# Antibody Fv design against a Hyphomicrobiales cupin domain-containing protein

Target, a cupin domain-containing protein from Hyphomicrobiales (possibly a single domain of it): MPRRDAGRSIALEEIKWRTWNDRIRGSVPGVSWGSLFTVEEAPGMGLVEIAPGCELPKHHHTPSEVYCVLRGTGTVRIYNKAHDLAPGTTVYIPSNSTHVTINTGDTPLLILYTFPHAAFAEVDYVIDA

Starting Fv: VH: EVKLEESGGGLVQPGGSMKLSCAASGFNFKNYWFDWVRQSPEKGLEWVAEIVDLGDGDAIHYAESVKGRFTVSRDDSKSSVYLQMNSLRAEDTGIYYCSGVNFHYWGQGTLVTVSA VL: QVVLTQSPGIMSASPGEKVTITCSASSSVDKMYWFQQKPGTSPKLWIYSTSNLKSGVPARFRGSGSGTSYSLTISRMEAEDAATYYCQQEHDYIYTFGGGTKLEIK

Binder residues carry the prefix H: or L: for the heavy or light chain, and target residues have no prefix. Numbering is sequential along each chain. All structures and effects on binding come from computation, and none has been measured.

The site covers strand residues E55, T75, R77, K81, A82, D84, V100 and I102, bordered by loop residues including R25, K58, T73, N80, A86 and T104. In the starting design, H:W33 lies across T75, R77, A82 and I102, while the light chain meets N80, K81 and D84. Each mutant is compared with the parent, the best design up to that point.

Mutant 1. Y to E at position L:93, in CDR-L3, leaves predicted binding about the same. The tyrosine both rests against N80 and hydrogen bonds to it, while glutamate keeps only the hydrogen bond. Nearby, H:E50 gains a salt bridge to R77 and H:D53 loses its backbone bond to that residue. The ring appears dispensable, but the edit is not kept.

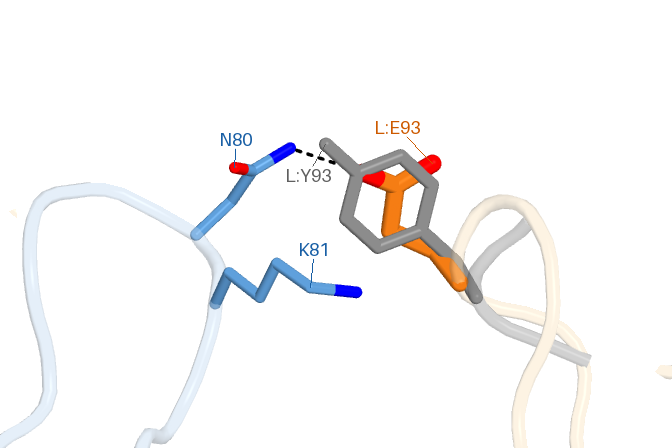
Y to E at position L:93 beside N80 and K81, with the old side chain gray, the new one orange and target residues blue. In every panel, a dashed line is a polar contact in that particular model; the discussion ignores those that don't recur across predictions.

Mutant 2. S to T at position L:49 and S to A at position L:55, both in CDR-L2, make no appreciable difference to predicted binding. The serines sit against D84 and D106 respectively, and their replacements only graze those residues. A new hydrogen bond from H:H104 to D84 may offset the loss. The starting design remains the parent.

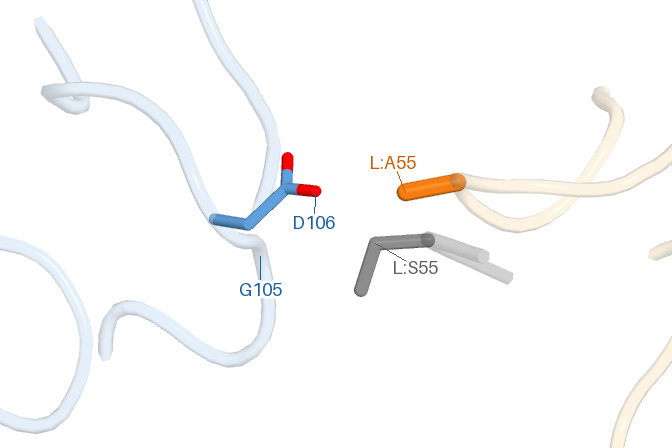
S to A at position L:55, near G105 and D106.

Mutant 3. N to L at position H:31, L to I at position H:54, Y to W at position L:48 and Y to P at position L:93 give a poorer predicted binder. In the parent, H:N31 hydrogen bonds to E55 and the K58 backbone, L:Y48 to T73 and L:Y93 to N80, while H:L54 lies against Y79 and N80. The mutant cannot be placed reliably on the target, so its contacts are unknown. Loss of polar groups is a plausible cause, but no single edit can be blamed, and all are dropped.

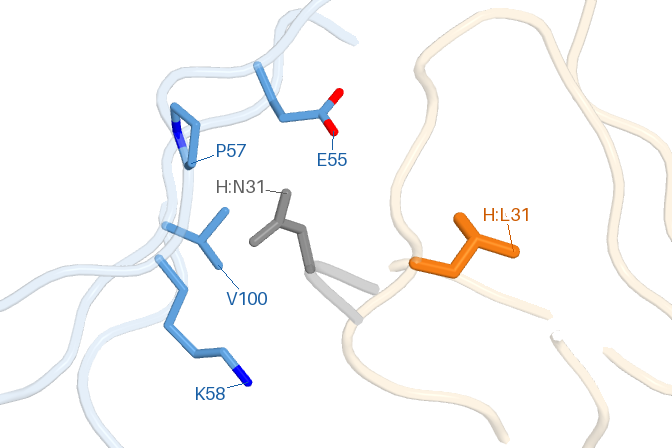
N to L at position H:31, overlaid on the parent's pose, with E55, P57, K58 and V100.

Mutant 4. N to D at position H:31, V to D at position H:52, S to N at position L:49 and Y to K at position L:93 are together predicted to strengthen binding. In CDR-H2, H:D52 adds a salt bridge to R77 where valine only packed, H:D56 gains one to K58, and H:D58 bonds to N80, although H:K30 and H:D53 lose backbone bonds. L:N49 and L:K93 hydrogen bond to the backbones of D84 and N80 respectively. In CDR-H1, H:D31 keeps the bond to the K58 backbone but trades its bond with E55 for a close approach of like charges. Better pairing with R77 and K58 may outweigh that repulsion, though the edits are not separated here. All four are carried forward.

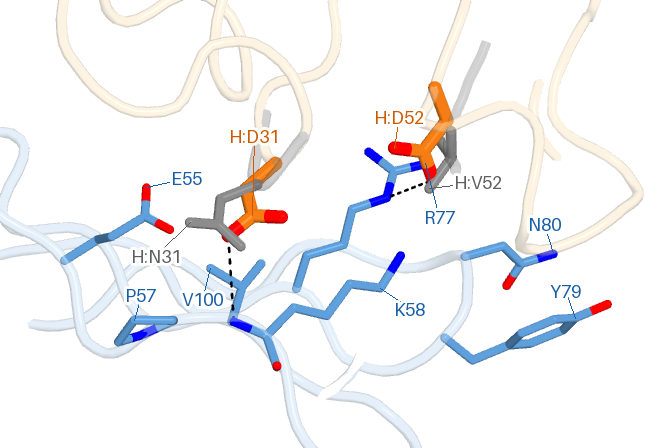
N to D at position H:31 and V to D at position H:52, with E55, K58, R77 and N80.

Mutant 5. N to Y at position H:28, in CDR-H1, yields a better predicted binder. The asparagine hydrogen bonds to E55 and lies against it, whereas tyrosine gives up the bond and spreads over C54 and E55. A broad ring may be worth more than a polar contact at this edge of the site. H:V101 loses touch with T104, and the mutant becomes the parent.

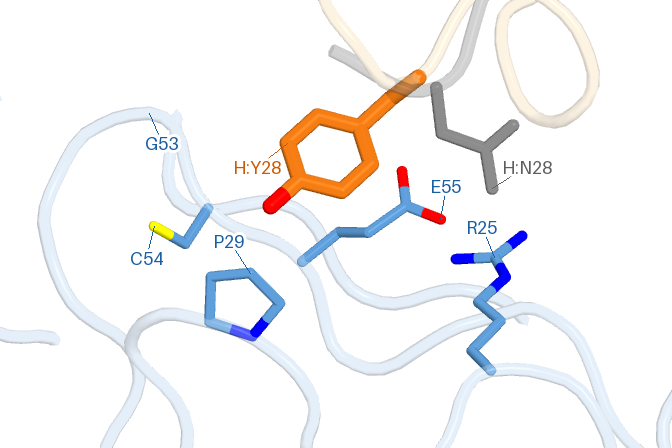
N to Y at position H:28, near R25, G53, C54 and E55.

Mutant 6. D to V at position H:52, a reversion, is predicted to weaken binding. Valine still touches R77 but cannot form the salt bridge, and the links from H:D56 to K58 and H:D58 to N80 also go. Regained contacts from H:D53 and H:L54 apparently do not compensate. This suggests that a nonpolar side chain suits the charged surroundings less well, and H:D52 stays.

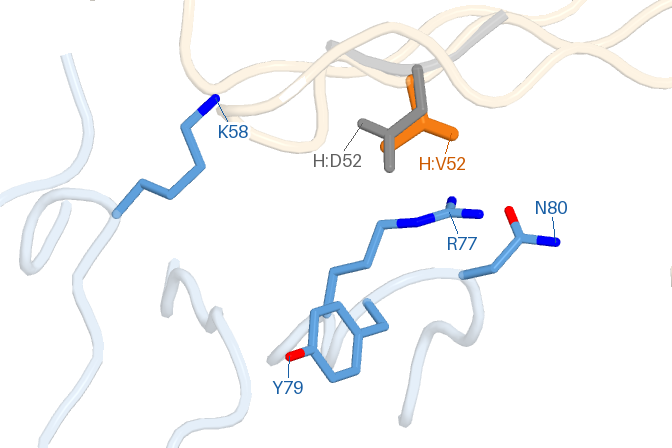
D to V at position H:52, among K58, R77, Y79 and N80.

Mutant 7. Y to F at position L:48, in the framework next to CDR-L2, is predicted to strengthen binding. In this parent the tyrosine touches only D84 and no longer has its original hydrogen bond to T73. Phenylalanine reaches T73, D84 and A86, and L:N52 also meets A86. Removing a hydroxyl with no target partner probably lets the ring settle closer. The edit is kept.

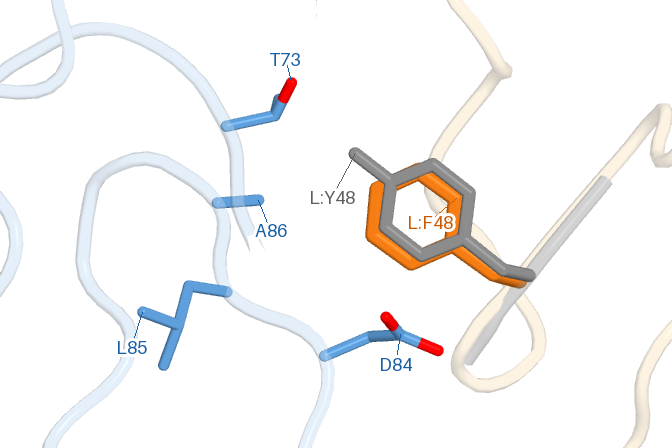
Y to F at position L:48, with T73, D84, L85 and A86.

Mutant 8. With K to N at position L:93 and Y to F at position L:95, both in CDR-L3, the Fv is a better predicted binder. The lysine by now merely rests on N80, whereas asparagine hydrogen bonds to its backbone, and L:E90 regains a salt bridge to K81. Neither residue at L:95 makes a lasting target contact. Removing a positive charge near R77 and K81 may help, but an indirect effect of L:F95 cannot be excluded. Both edits pass into the parent.

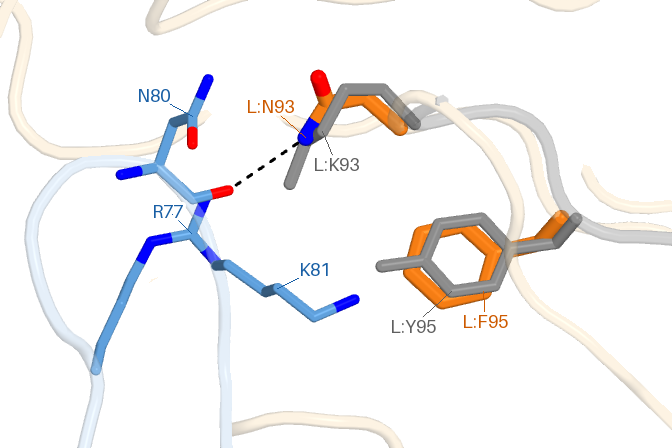
K to N at position L:93 and Y to F at position L:95, with R77, N80 and K81.

Mutant 9. W to V at position H:33, N to W at position H:102, Y to N at position H:105 and N to Y at position L:52 are predicted to weaken binding greatly. The parent's H:W33 spans the middle of the site, H:N102 bonds to D84, H:Y105 touches T104 and L:N52 skims A86. No trustworthy complex emerges for the mutant. Shrinking the central tryptophan and enlarging H:102 are likely causes, though neither is isolated here. The parent is unchanged.

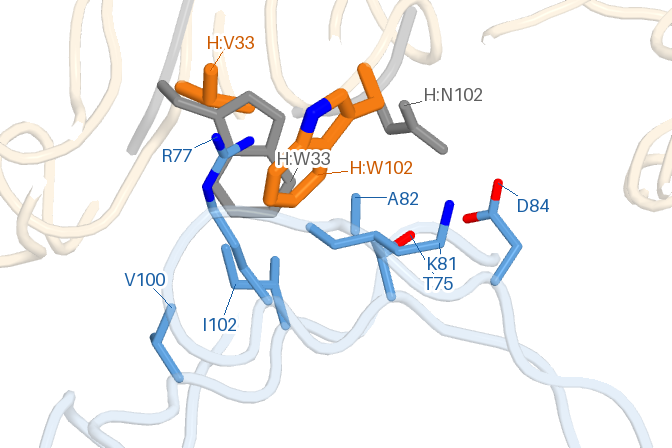
N to W at position H:102 and W to V at position H:33, overlaid on the parent's pose, with T75, R77, A82, D84 and I102.

Mutant 10. K to I at position H:30, in CDR-H1, and F to Y at position L:48 make a far poorer predicted binder. The lysine lies against A129 and bonds to its backbone, while isoleucine only brushes R25, K58 and A129. The restored tyrosine loses T73 and A86, and H:D31 stops packing against K58. Mutant 7 suggests that the reversion accounts for part of the drop, and losing the lysine may add to it. Neither edit is kept.

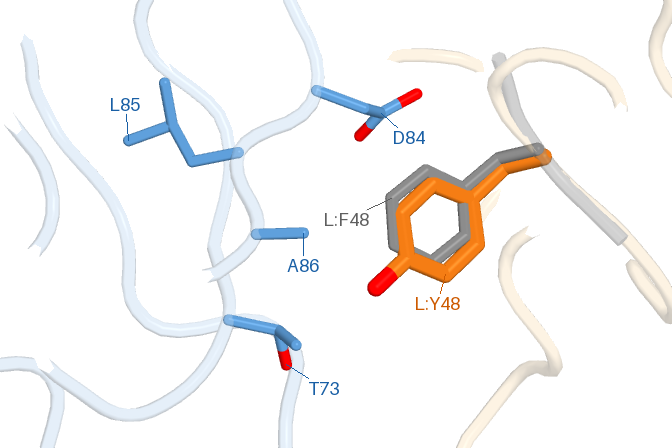
F to Y at position L:48, with T73, D84, L85 and A86.

Mutant 11. D to N at position H:52 has little effect on predicted binding. Asparagine stays against R77 without the salt bridge. Valine also lacks that bridge and fares worse in mutant 6, so the position seems to need the polarity or shape of aspartate more than its charge. The parent retains H:D52.

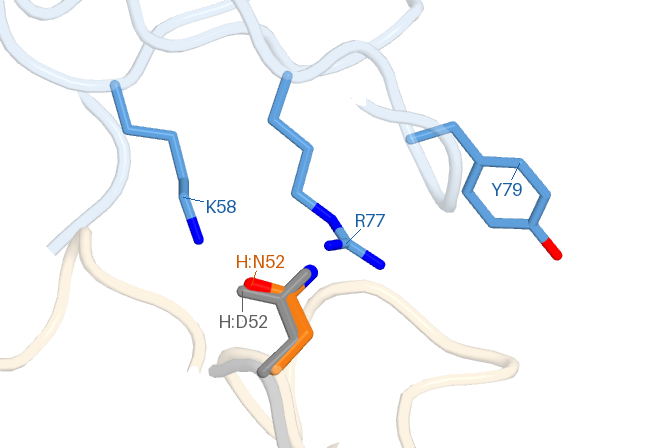
D to N at position H:52, beside K58, R77 and Y79.

Mutant 12. Y to N at position H:105, in CDR-H3, is predicted to bind about as well as the parent. The tyrosine's contact with T104 disappears, H:V101 draws away from T75 and T104, and L:S55 comes against D106. The ring thus seems to contribute little, and this edit alone is unlikely to explain mutant 9. It is not carried forward.

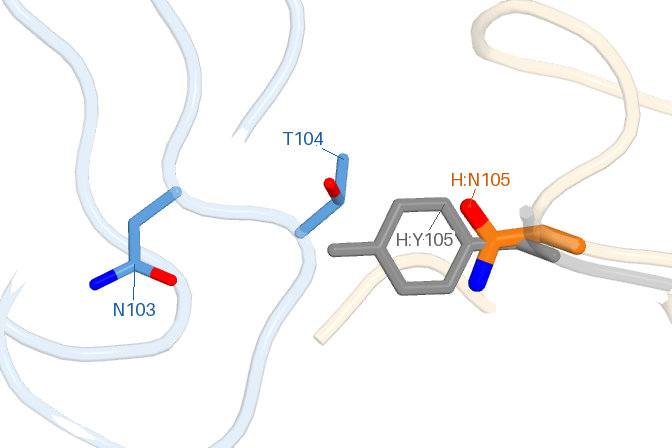
Y to N at position H:105, near N103 and T104.

Mutant 13. D to Q at position H:31, N to Y at position H:102, H to Q at position H:104 and F to H at position L:48 produce a much poorer predicted binder. In the parent, H:D31 now forms a salt bridge with R25, H:N102 bonds to D84, H:H104 bonds to T75 and D84, and L:F48 covers T73, D84 and A86. The mutant's placement is too uncertain to read contacts from. Disturbing so much around D84 at once may be responsible, and the edits are discarded.

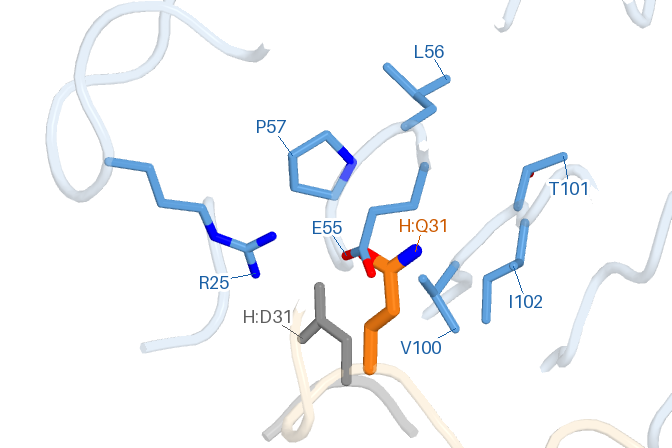
D to Q at position H:31, overlaid on the parent's pose, with R25, E55, P57 and V100.

Mutant 14. D to T at position H:31 and E to I at position H:50, in CDR-H2, are predicted to weaken binding. Threonine replaces the repulsion from E55 with a hydrogen bond, but loses the R25 salt bridge, the K58 backbone bond and the V100 contact. Isoleucine hardly reaches R77, with which glutamate formed a salt bridge. The lost charge pairs probably outweigh the relief at E55, although each edit's share is unknown. The parent stands.

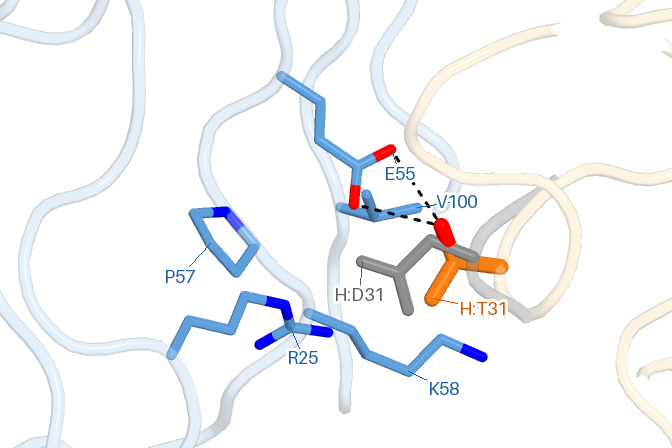
D to T at position H:31, with R25, E55, K58 and V100.

Mutant 15. D to T at position H:31, G to K at position H:57, N to D at position L:49 and N to Q at position L:93 give a poorer predicted binder. H:T31 makes only glancing contacts this time, and L:D49 and L:Q93 lose the backbone bonds to D84 and N80. H:K57, like the glycine, scarcely meets Y79. K58 exchanges its salt bridges with H:D53 and H:D56 for one with H:D52. The lost hydrogen bonds and an acid placed near D84 could each contribute, and none of the edits is kept.

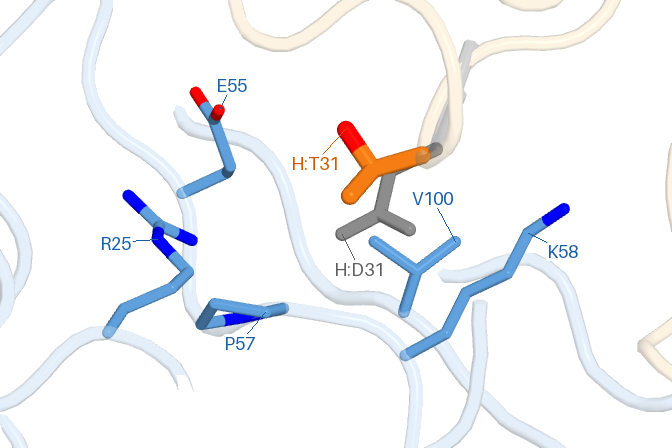
D to T at position H:31, near R25, E55, P57, K58 and V100.

Mutant 16. N to Y at position H:102, in CDR-H3, is predicted to weaken binding. Asparagine touches A82 and hydrogen bonds to D84, whereas tyrosine lies across T75, A82 and D84 without that bond. The added surface apparently cannot replace a well-placed donor to the carboxylate, and H:N102 stays.

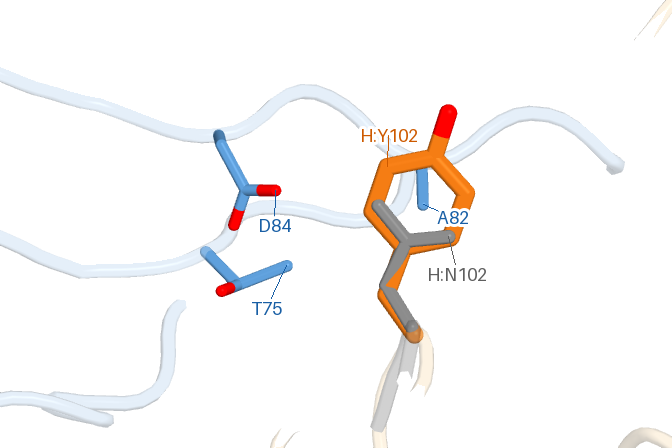
N to Y at position H:102, with T75, A82 and D84.

The best design overall is mutant 8, a far better predicted binder than the start, with a confidently modelled interface. It carries H:Y28, H:D31, H:D52, L:F48, L:N49, L:N93 and L:F95.

Final Fv: VH: EVKLEESGGGLVQPGGSMKLSCAASGFYFKDYWFDWVRQSPEKGLEWVAEIDDLGDGDAIHYAESVKGRFTVSRDDSKSSVYLQMNSLRAEDTGIYYCSGVNFHYWGQGTLVTVSA VL: QVVLTQSPGIMSASPGEKVTITCSASSSVDKMYWFQQKPGTSPKLWIFNTSNLKSGVPARFRGSGSGTSYSLTISRMEAEDAATYYCQQEHDNIFTFGGGTKLEIK

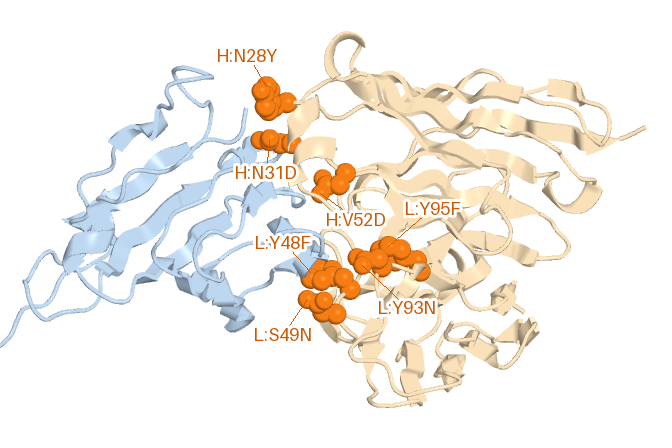
The whole final complex, with the target pale blue, the binder pale orange and side chains that differ from the start as orange spheres.

The predictions favor a binder that covers T75, A82 and I102 with aromatic and nonpolar side chains, here H:Y32, H:W33 and H:V101, although none of these is tested alone. Around D84 they favor hydrogen bond donors: H:N102, H:H104, L:Y33 and, to the backbone, L:N49. Single edits support asparagine over tyrosine at H:102, phenylalanine over tyrosine at L:48, and tyrosine over asparagine at H:28, where the ring finally rests on R25.

Opposite R77 and K58, the predictions favor an acidic CDR-H2 with H:E50, H:D53 and H:D56, and a small polar residue at H:52, either aspartate or asparagine. L:E90 pairs with K81. H:K30, H:D31 and L:N93 look worth keeping, on evidence from combined edits only, while H:105 tolerates losing its ring.

The clearest things to avoid are valine at H:52, a bulky ring at H:102 and the hydroxyl at L:48. Combinations that shrink H:W33, strip charge from H:K30, H:D31 or H:E50, or put an acid at L:49 are also predicted to weaken binding.